# Designing a minibinder for phenylalanyl-tRNA synthetase subunit alpha

The target is bacterial phenylalanyl-tRNA synthetase subunit alpha.

Target sequence: MQETGLEAELYFLNHYKNIKTFSNGHLKDMRLFGDGYDFYIQTNKQAFLVEVKGIRDKQGALRLTQKEYDQAQAYSHDYVLVVVLNLSEKPYLLSIANPLKHLEFKVCERKQKSILEYHLIGQIK

Starting binder sequence: DSLVRRFKERARDALESGSPRAVPAALEALAEALNDGELSPDERRELREMIRFLQRYARAMARQ

Co-folded model of the target and the binder:
């Protein structure tokens, strides 16, 4: 579970320049700052907040924490969700700028912790 | 702004450096800070979370 997230992040770090928007970007690692995204990428045109999610197969469930959802809402087109699919075999990247415009999430409450989560309706593929 | 932010930046620099000594050095500094006794409970929790992440990272890199 936690290993899948780290694997996806390592794959992204080694391959993010294959995403056209990021090809000449300067990346800062923001994973330890708890701000709702993993990486900050400055290009010559703009800066992006990037969240990376990993899925072992070619499709699967997707969740956002409250902080991730809030940042996706606040930064819209400057917030990019990157999904690393097929981690079990030959991984590939799916890049979704402004993910809340293109994906539909339902809110879910974790009673024990009074924490909200946002679950993708359907599967990302 | 604070001690925690300084350690977060140091840990980020270690992750970005690619040096095999950088993450171990950051872990050592975090361990020393936890032994200092001057940290709030929230600061201690944040430093422990950083240590946990860096240890996970180091194990993952050793497997490669």
């Amino acid at each position: 579970m936690q290993e899948t997230g780290l694997e996806a992040e390592l794959y992204f770090l080694n391959h993010y320049k294959n995403i056209k928007t990021f090809s000449n970007g300067h990346l800062k690692d923001m994973r330890l700052f708890g701000d709702g995204y993993d990486f900050y990428i400055q290009t010559n045109k703009q800066a992006f907040l990037v969240e990376v999610k990993g899925i072992r197969d070619k499709q699967g469930a997707l969740r956002l924490t409250q902080k991730e959802y809030d940042q996706a809402q606040a930064y819209s087109h400057d917030y990019v969700l990157v999904v690393v699919l097929n981690l079990s075999e030959k991984p590939y990247l799916l890049s979704i700028a402004n993910p809340l415009k293109h994906l539909e999430f339902k809110v879910c409450e974790r009673k024990q912790k009074s924490i909200l989560e946002y679950h993708l309706i359907g599967q990302i593929k | 702004d604070s001690l925690v932010r300084r350690f977060k930046e140091r840990a980020r620099d270690a992750l970005e450096s690619g040096s095999p000594r950088a993450v171990p050095a950051a872990l050592e500094a975090l361990a020393e800070a936890l032994n200092d006794g001057e940290l709030s409970p929230d600061e201690r929790r944040e430093l422990r979370e950083m240590i946990r992440f860096l240890q996970r990272y180091a194990r993952a890199m050793a497997r490669q």

All structures and outcomes here are computational predictions about the binding interface, and none is a measurement.

## Candidate 1: E16A

The predicted result of E16A is a large setback. In the starting design, our first incumbent, binder E16 on helix 1 lies against target D29 and hydrogen-bonds to its backbone. With alanine, the binder cannot be placed reliably on the target. A methyl group cannot form that bond, which suggests that the bond helps anchor the helix.

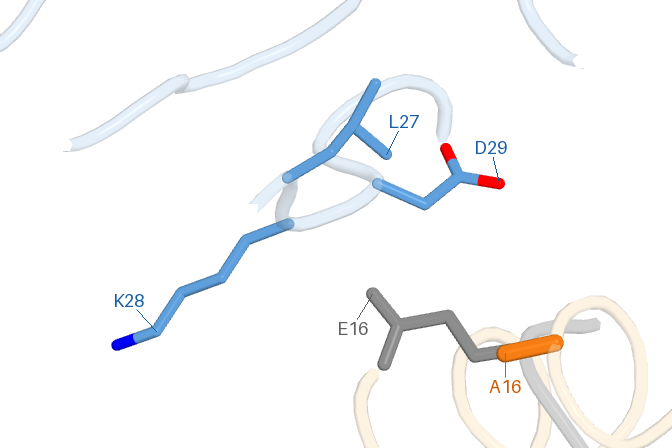
E16A near target L27, K28 and D29, with the old side chain in gray, the new one in orange and target residues in blue. In every panel, a dashed line is a polar contact in that particular model; the text counts only contacts that most of the models share.

## Candidate 2: K8D

With K8D, the binder's predicted hold on the target loosens sharply. Binder K8, also on helix 1, rests against target loop residues L32 and F33, whereas the aspartate variant has no dependable binding mode. Lysine's long hydrocarbon stem can cover nonpolar groups. Aspartate is probably too short and polar to do so, and it also reverses the charge.

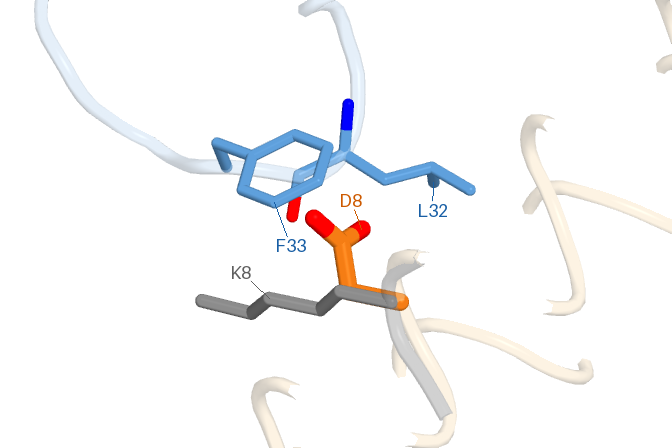
K8D, overlaid on the incumbent's pose, with target L32 and F33.

## Candidate 3: R5W

Relative to the incumbent, R5W gives an equivalent binder in the prediction. Binder R5 on helix 1 only grazes target F33, and tryptophan finds no lasting contact. Binder A60 also loses its contact with target L6. Position 5 appears too peripheral for a large ring to help, so the incumbent stays.

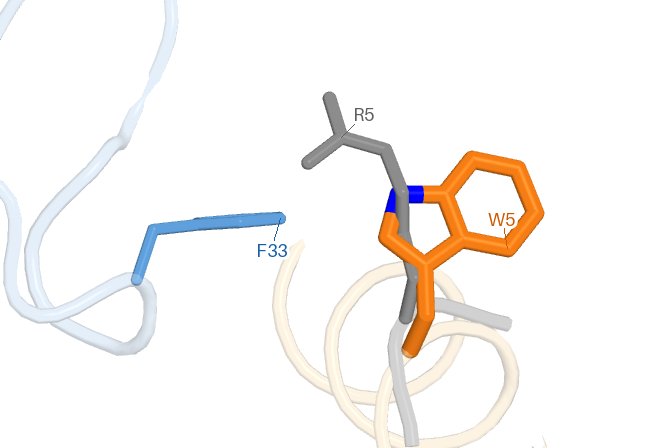
R5W beside target F33.

## Candidate 4: E16T

The E16T variant shows greatly reduced predicted binding. The glutamate's hydrogen bond to the target D29 backbone gives way to a complex of uncertain arrangement. Threonine can form hydrogen bonds, but it is shorter and uncharged. Taken with alanine, this suggests that the site needs glutamate's reach or its carboxylate.

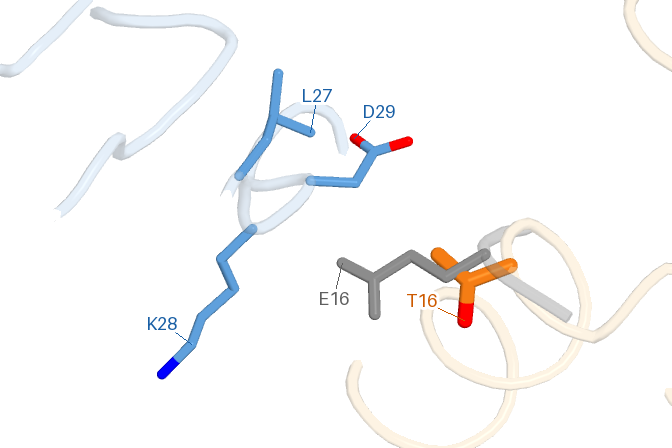
E16T near target L27, K28 and D29.

## Candidate 5: L15E

The L15E substitution severely compromises predicted affinity. Binder L15 on helix 1 makes a nonpolar contact with target L32, and with glutamate no convincing docking emerges. A carboxylate is costly to shield from water beside a leucine, and nearby target D29 may repel it.

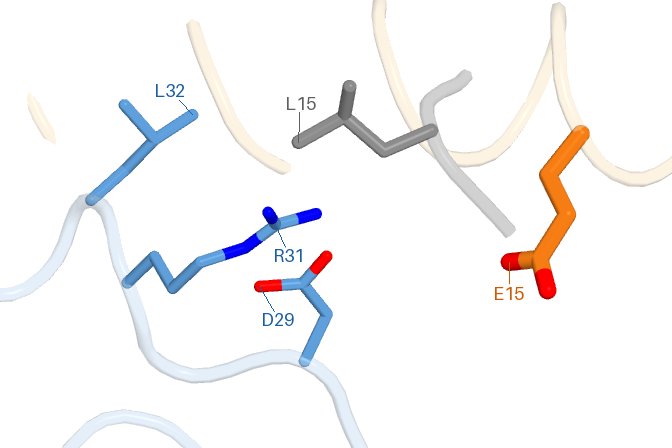
L15E, overlaid on the incumbent's pose, with target D29, R31 and L32.

## Candidate 6: A60L

In short, A60L is expected to bind far better. On binder helix 3, alanine contacts target L6, while leucine reaches both L6 and its helical neighbour E7. The larger nonpolar side chain plausibly covers surface that alanine leaves exposed. This candidate becomes the incumbent, and L60 is carried forward.

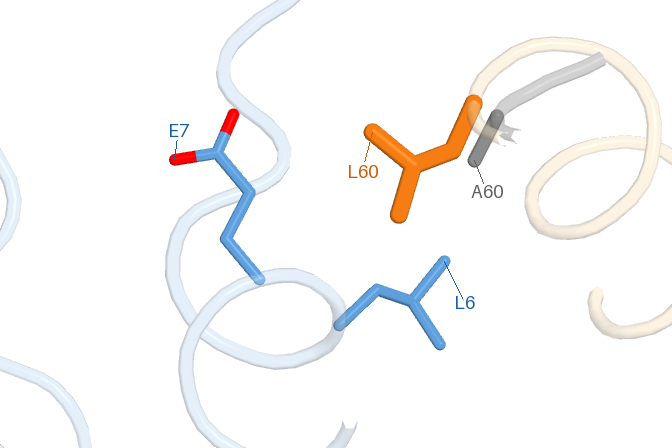
A60L with target L6 and E7.

## Candidate 7: M50Q and R56N

Together, M50Q and R56N are a major predicted setback. Both lie on binder helix 3, where position 50 has no persistent target contact before or after. In the incumbent, R56 lies against target E3 and L6 and forms a salt bridge with E3. Asparagine merely brushes target M1 and L6.

Binder R63 picks up a salt bridge to target E3, and binder K8 gains a hydrogen bond to the target L32 backbone, but these do not compensate. Losing R56 is the likelier cause, although this pair cannot separate the substitutions.

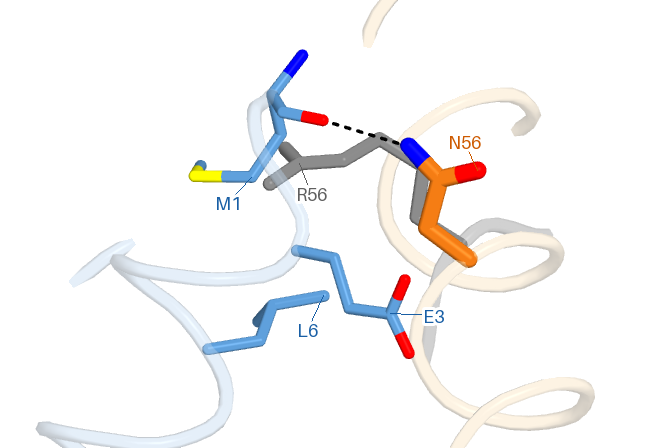
R56N with target M1, E3 and L6.

## Candidate 8: K8N

With K8N, the modelled grip on the target weakens greatly. Lysine's contacts with target L32 and F33 give way to an unresolved binding mode. Asparagine is neutral, so aspartate's negative charge is unlikely to be the whole explanation for candidate 2. Both replacements lack lysine's long stem and positive tip.

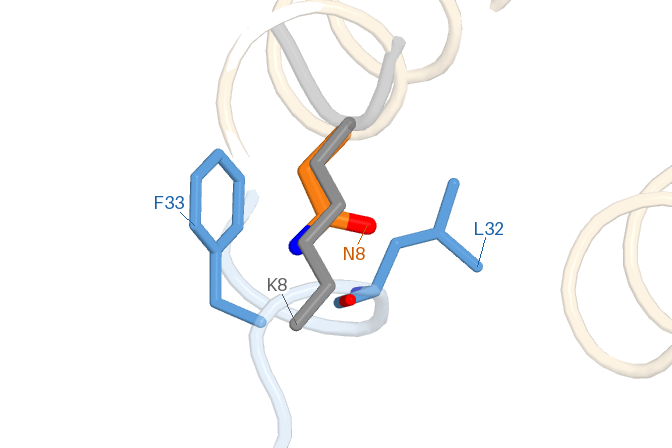
K8N, overlaid on the incumbent's pose, with target L32 and F33.

## Candidate 9: R63K

R63K leaves the binder about level with the incumbent in predicted binding. Neither side chain, near the end of binder helix 3, engages the target consistently. A swap that preserves charge away from the contacts would be expected to matter little. R63 stays.

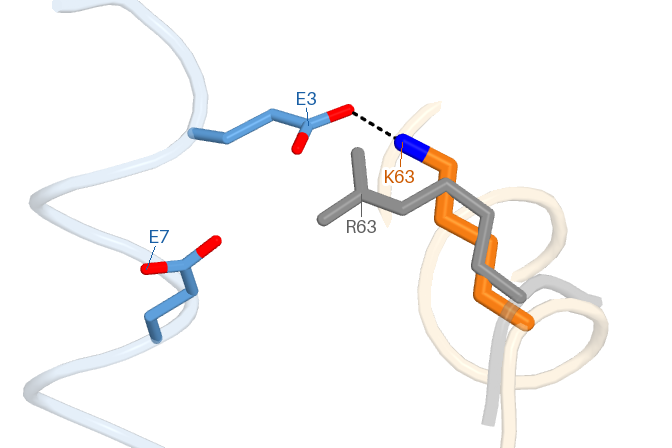
R63K with target E3 and E7.

## Candidate 10: R56L and R63H

The variant with R56L and R63H shows much weaker computed binding. Binder L56 contacts target Q2, E3 and L6, but cannot make arginine's salt bridge with E3. Position 63 remains out of regular contact. The lost charge pair is a plausible cause, though histidine's share is not isolated here.

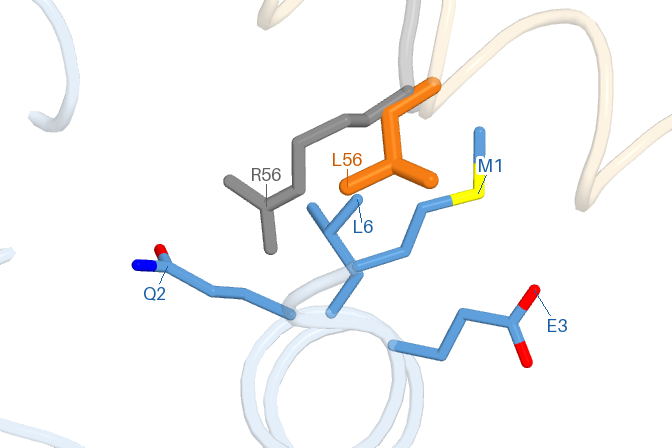
R56L with target M1, Q2, E3 and L6.

## Candidate 11: K8Y and L15E

Combining K8Y and L15E cuts predicted affinity steeply. In the incumbent, binder K8 lies against target L32 and F33, and binder L15 lightly touches target D29, R31 and L32. The variant has no trustworthy placement. L15E is already very damaging alone in the starting design, so we learn only that tyrosine does not rescue it.

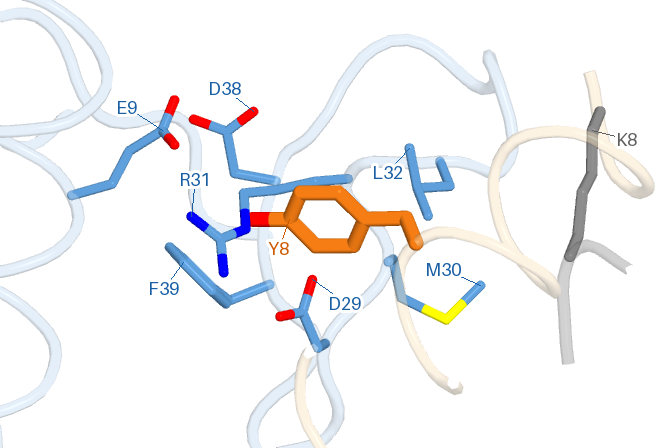
K8Y, overlaid on the incumbent's pose, with nearby target residues including D29, R31 and L32.

## Candidate 12: A11L

The forecast for A11L is far worse binding. Binder A11 on helix 1 just reaches target L32, and with leucine the model cannot settle on a complex. The same substitution helps at position 60, but here there may be no room: a larger side chain could push helix 1 off the target loop.

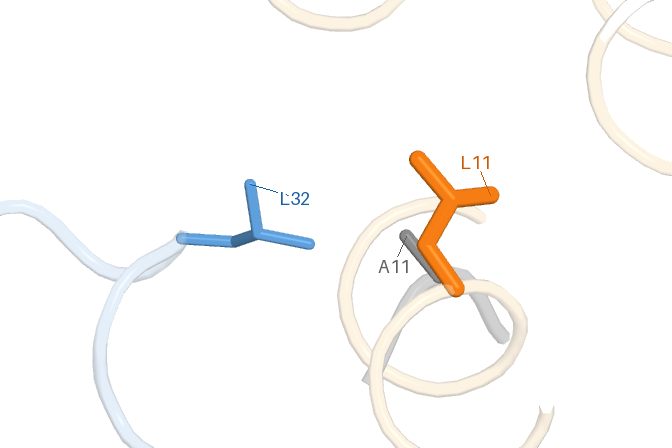
A11L beside target L32.

## Candidate 13: R56L

R56L alone is a large predicted setback. Leucine contacts target Q2 and L6 but loses arginine's contact and salt bridge with target E3. Binder R63 again pairs with E3 without making up the loss. This substitution is therefore sufficient for a decline like that of candidate 10. The results with leucine and asparagine both suggest that the positive charge needs to come from position 56.

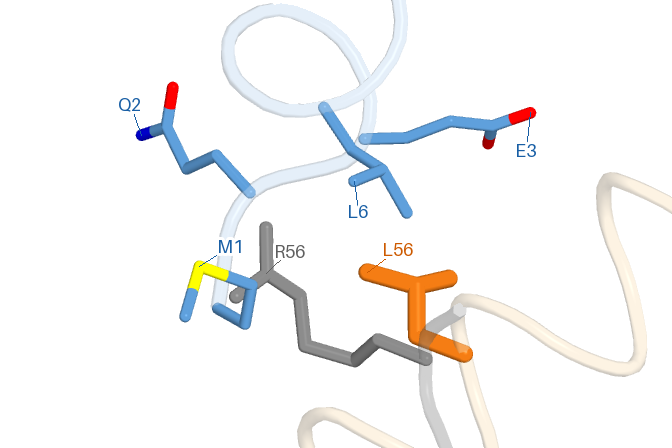
R56L as a single substitution, with target M1, Q2, E3 and L6.

## Candidate 14: K8L and F53I

With K8L and F53I, the predicted hold slackens drastically. Binder K8 covers target L32 and F33, while F53 on binder helix 3 spans target L6, R31 and L32. The variant lacks a credible docked position. Both replacements are nonpolar, so hydrophobicity alone seems insufficient, but we cannot apportion the loss between them.

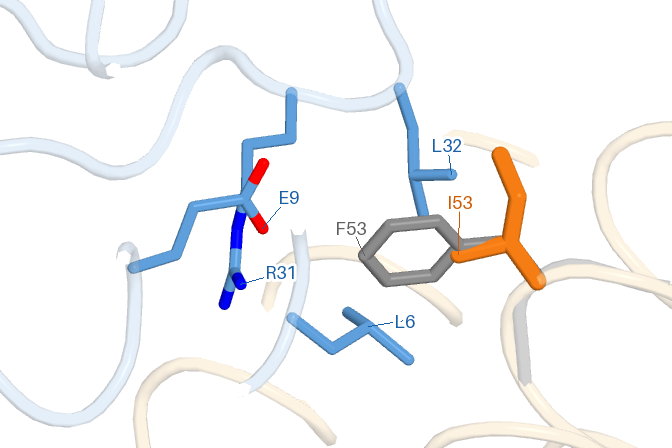
F53I, overlaid on the incumbent's pose, with target L6, E9, R31 and L32.

## Candidate 15: L15I and E16S

Against the incumbent, L15I with E16S makes a far poorer binder in the model. Isoleucine keeps leucine's light contact with target R31 and L32, but not D29. Serine loses glutamate's contact and backbone hydrogen bond with target D29.

Elsewhere, binder R12 gains a hydrogen bond to that backbone and no longer sits close to the like charge of target K28, while binder R56 loses its packing against target E3. The decline fits the other short replacements at position 16, although isoleucine may contribute.

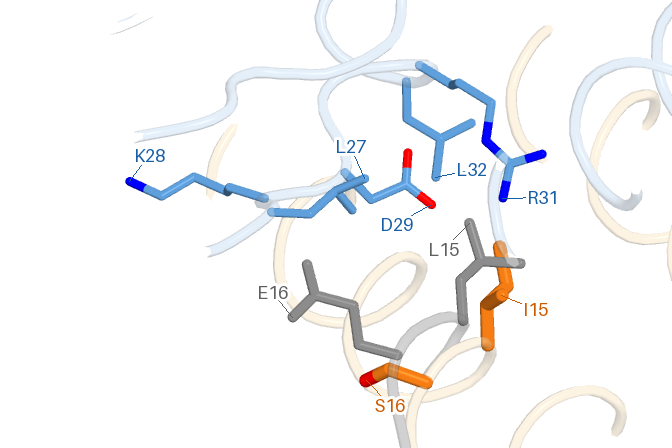
L15I and E16S with target L27, K28, D29, R31 and L32.

## Candidate 16: L15F

The L15F variant shows a steep fall in predicted binding. Leucine's light contacts with target D29, R31 and L32 give way to an uncertain complex. Phenylalanine is nonpolar but bulkier, so this result and that of glutamate suggest that the site is selective for shape as well as chemistry.

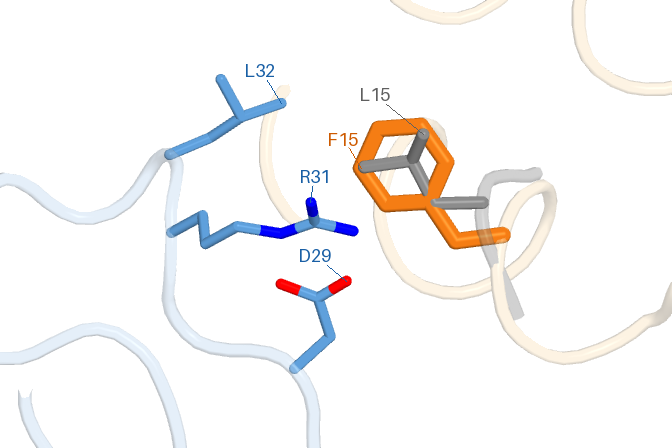
L15F with target D29, R31 and L32.

## Candidate 17: D13G and A26V

The substitutions D13G and A26V together boost predicted affinity. Neither position 13 on binder helix 1 nor position 26 on helix 2 has a sustained target contact, before or after. Binder L15 now sits more firmly against target D29, perhaps through a small shift in the helices. The contacts do not otherwise explain the gain, and neither substitution can be credited alone. Both join L60 in the new incumbent.

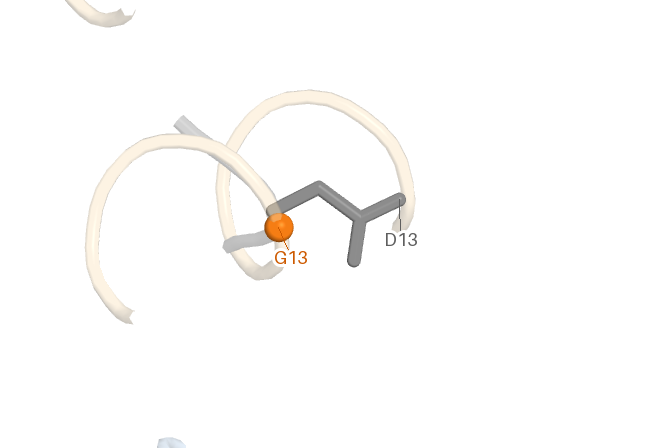
D13G, with no target residue close enough to be drawn.

## Candidate 18: N35R

For N35R, the expectation is essentially unchanged binding. Position 35 on binder helix 2 stays out of regular contact with the target, so the added charge apparently finds no partner there. The substitution is not kept.

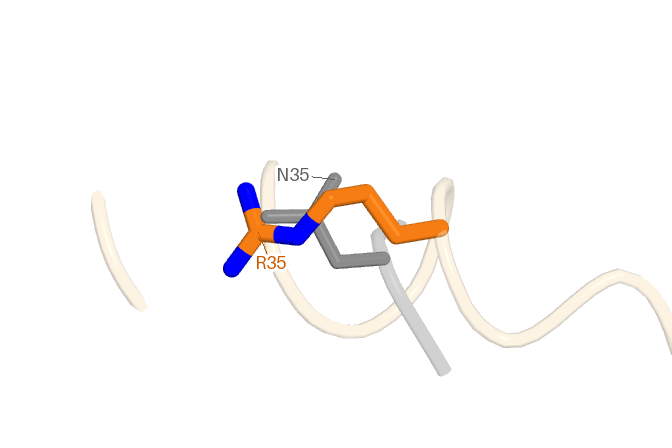
N35R, with no target residue close enough to be drawn.

## The resulting design

The best design is candidate 17, which carries D13G, A26V and A60L. It has a confidently modelled interface and is predicted to bind far better than the starting design.

Final binder sequence: DSLVRRFKERARGALESGSPRAVPAVLEALAEALNDGELSPDERRELREMIRFLQRYARLMARQ

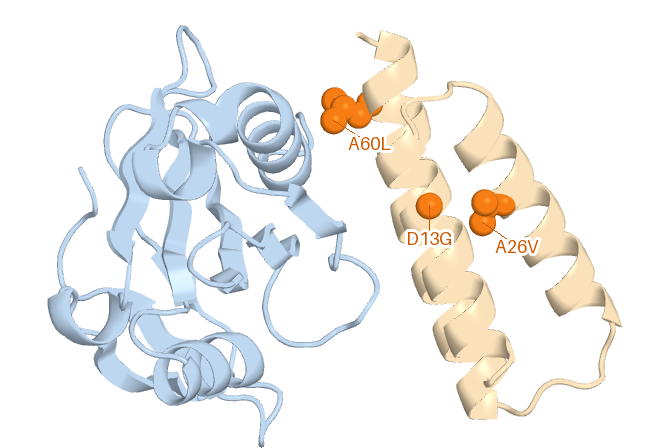
The whole final complex, with the target in pale blue, the binder in pale orange and side chains that differ from the start as orange spheres.

## What this target wants from a binder

Along target D29 to F33, the predictions favor keeping the contact face of binder helix 1. That means a long lysine at 8 against target L32 and F33, a small alanine at 11, leucine at 15, and glutamate at 16 to reach the target D29 backbone. Binder E9 and R12 also contact target F33, but are never varied.

On binder helix 3, the predictions favor arginine at 56 to pair with target E3, and leucine at 60 to cover target L6 and E7. Binder F53 links the target's helix and loop patches and is best retained, though it is never changed alone. Binder Q64, also untested, adds a contact with target L10. Away from the interface, G13 and V26 are favored as a pair.

The predictions argue against short polar residues at binder position 8, added bulk at 11, an acid or aromatic ring at 15, shorter side chains at 16, and loss of the positive charge at 56. The substitutions tried singly at 5, 35 and 63 offer no predicted gain.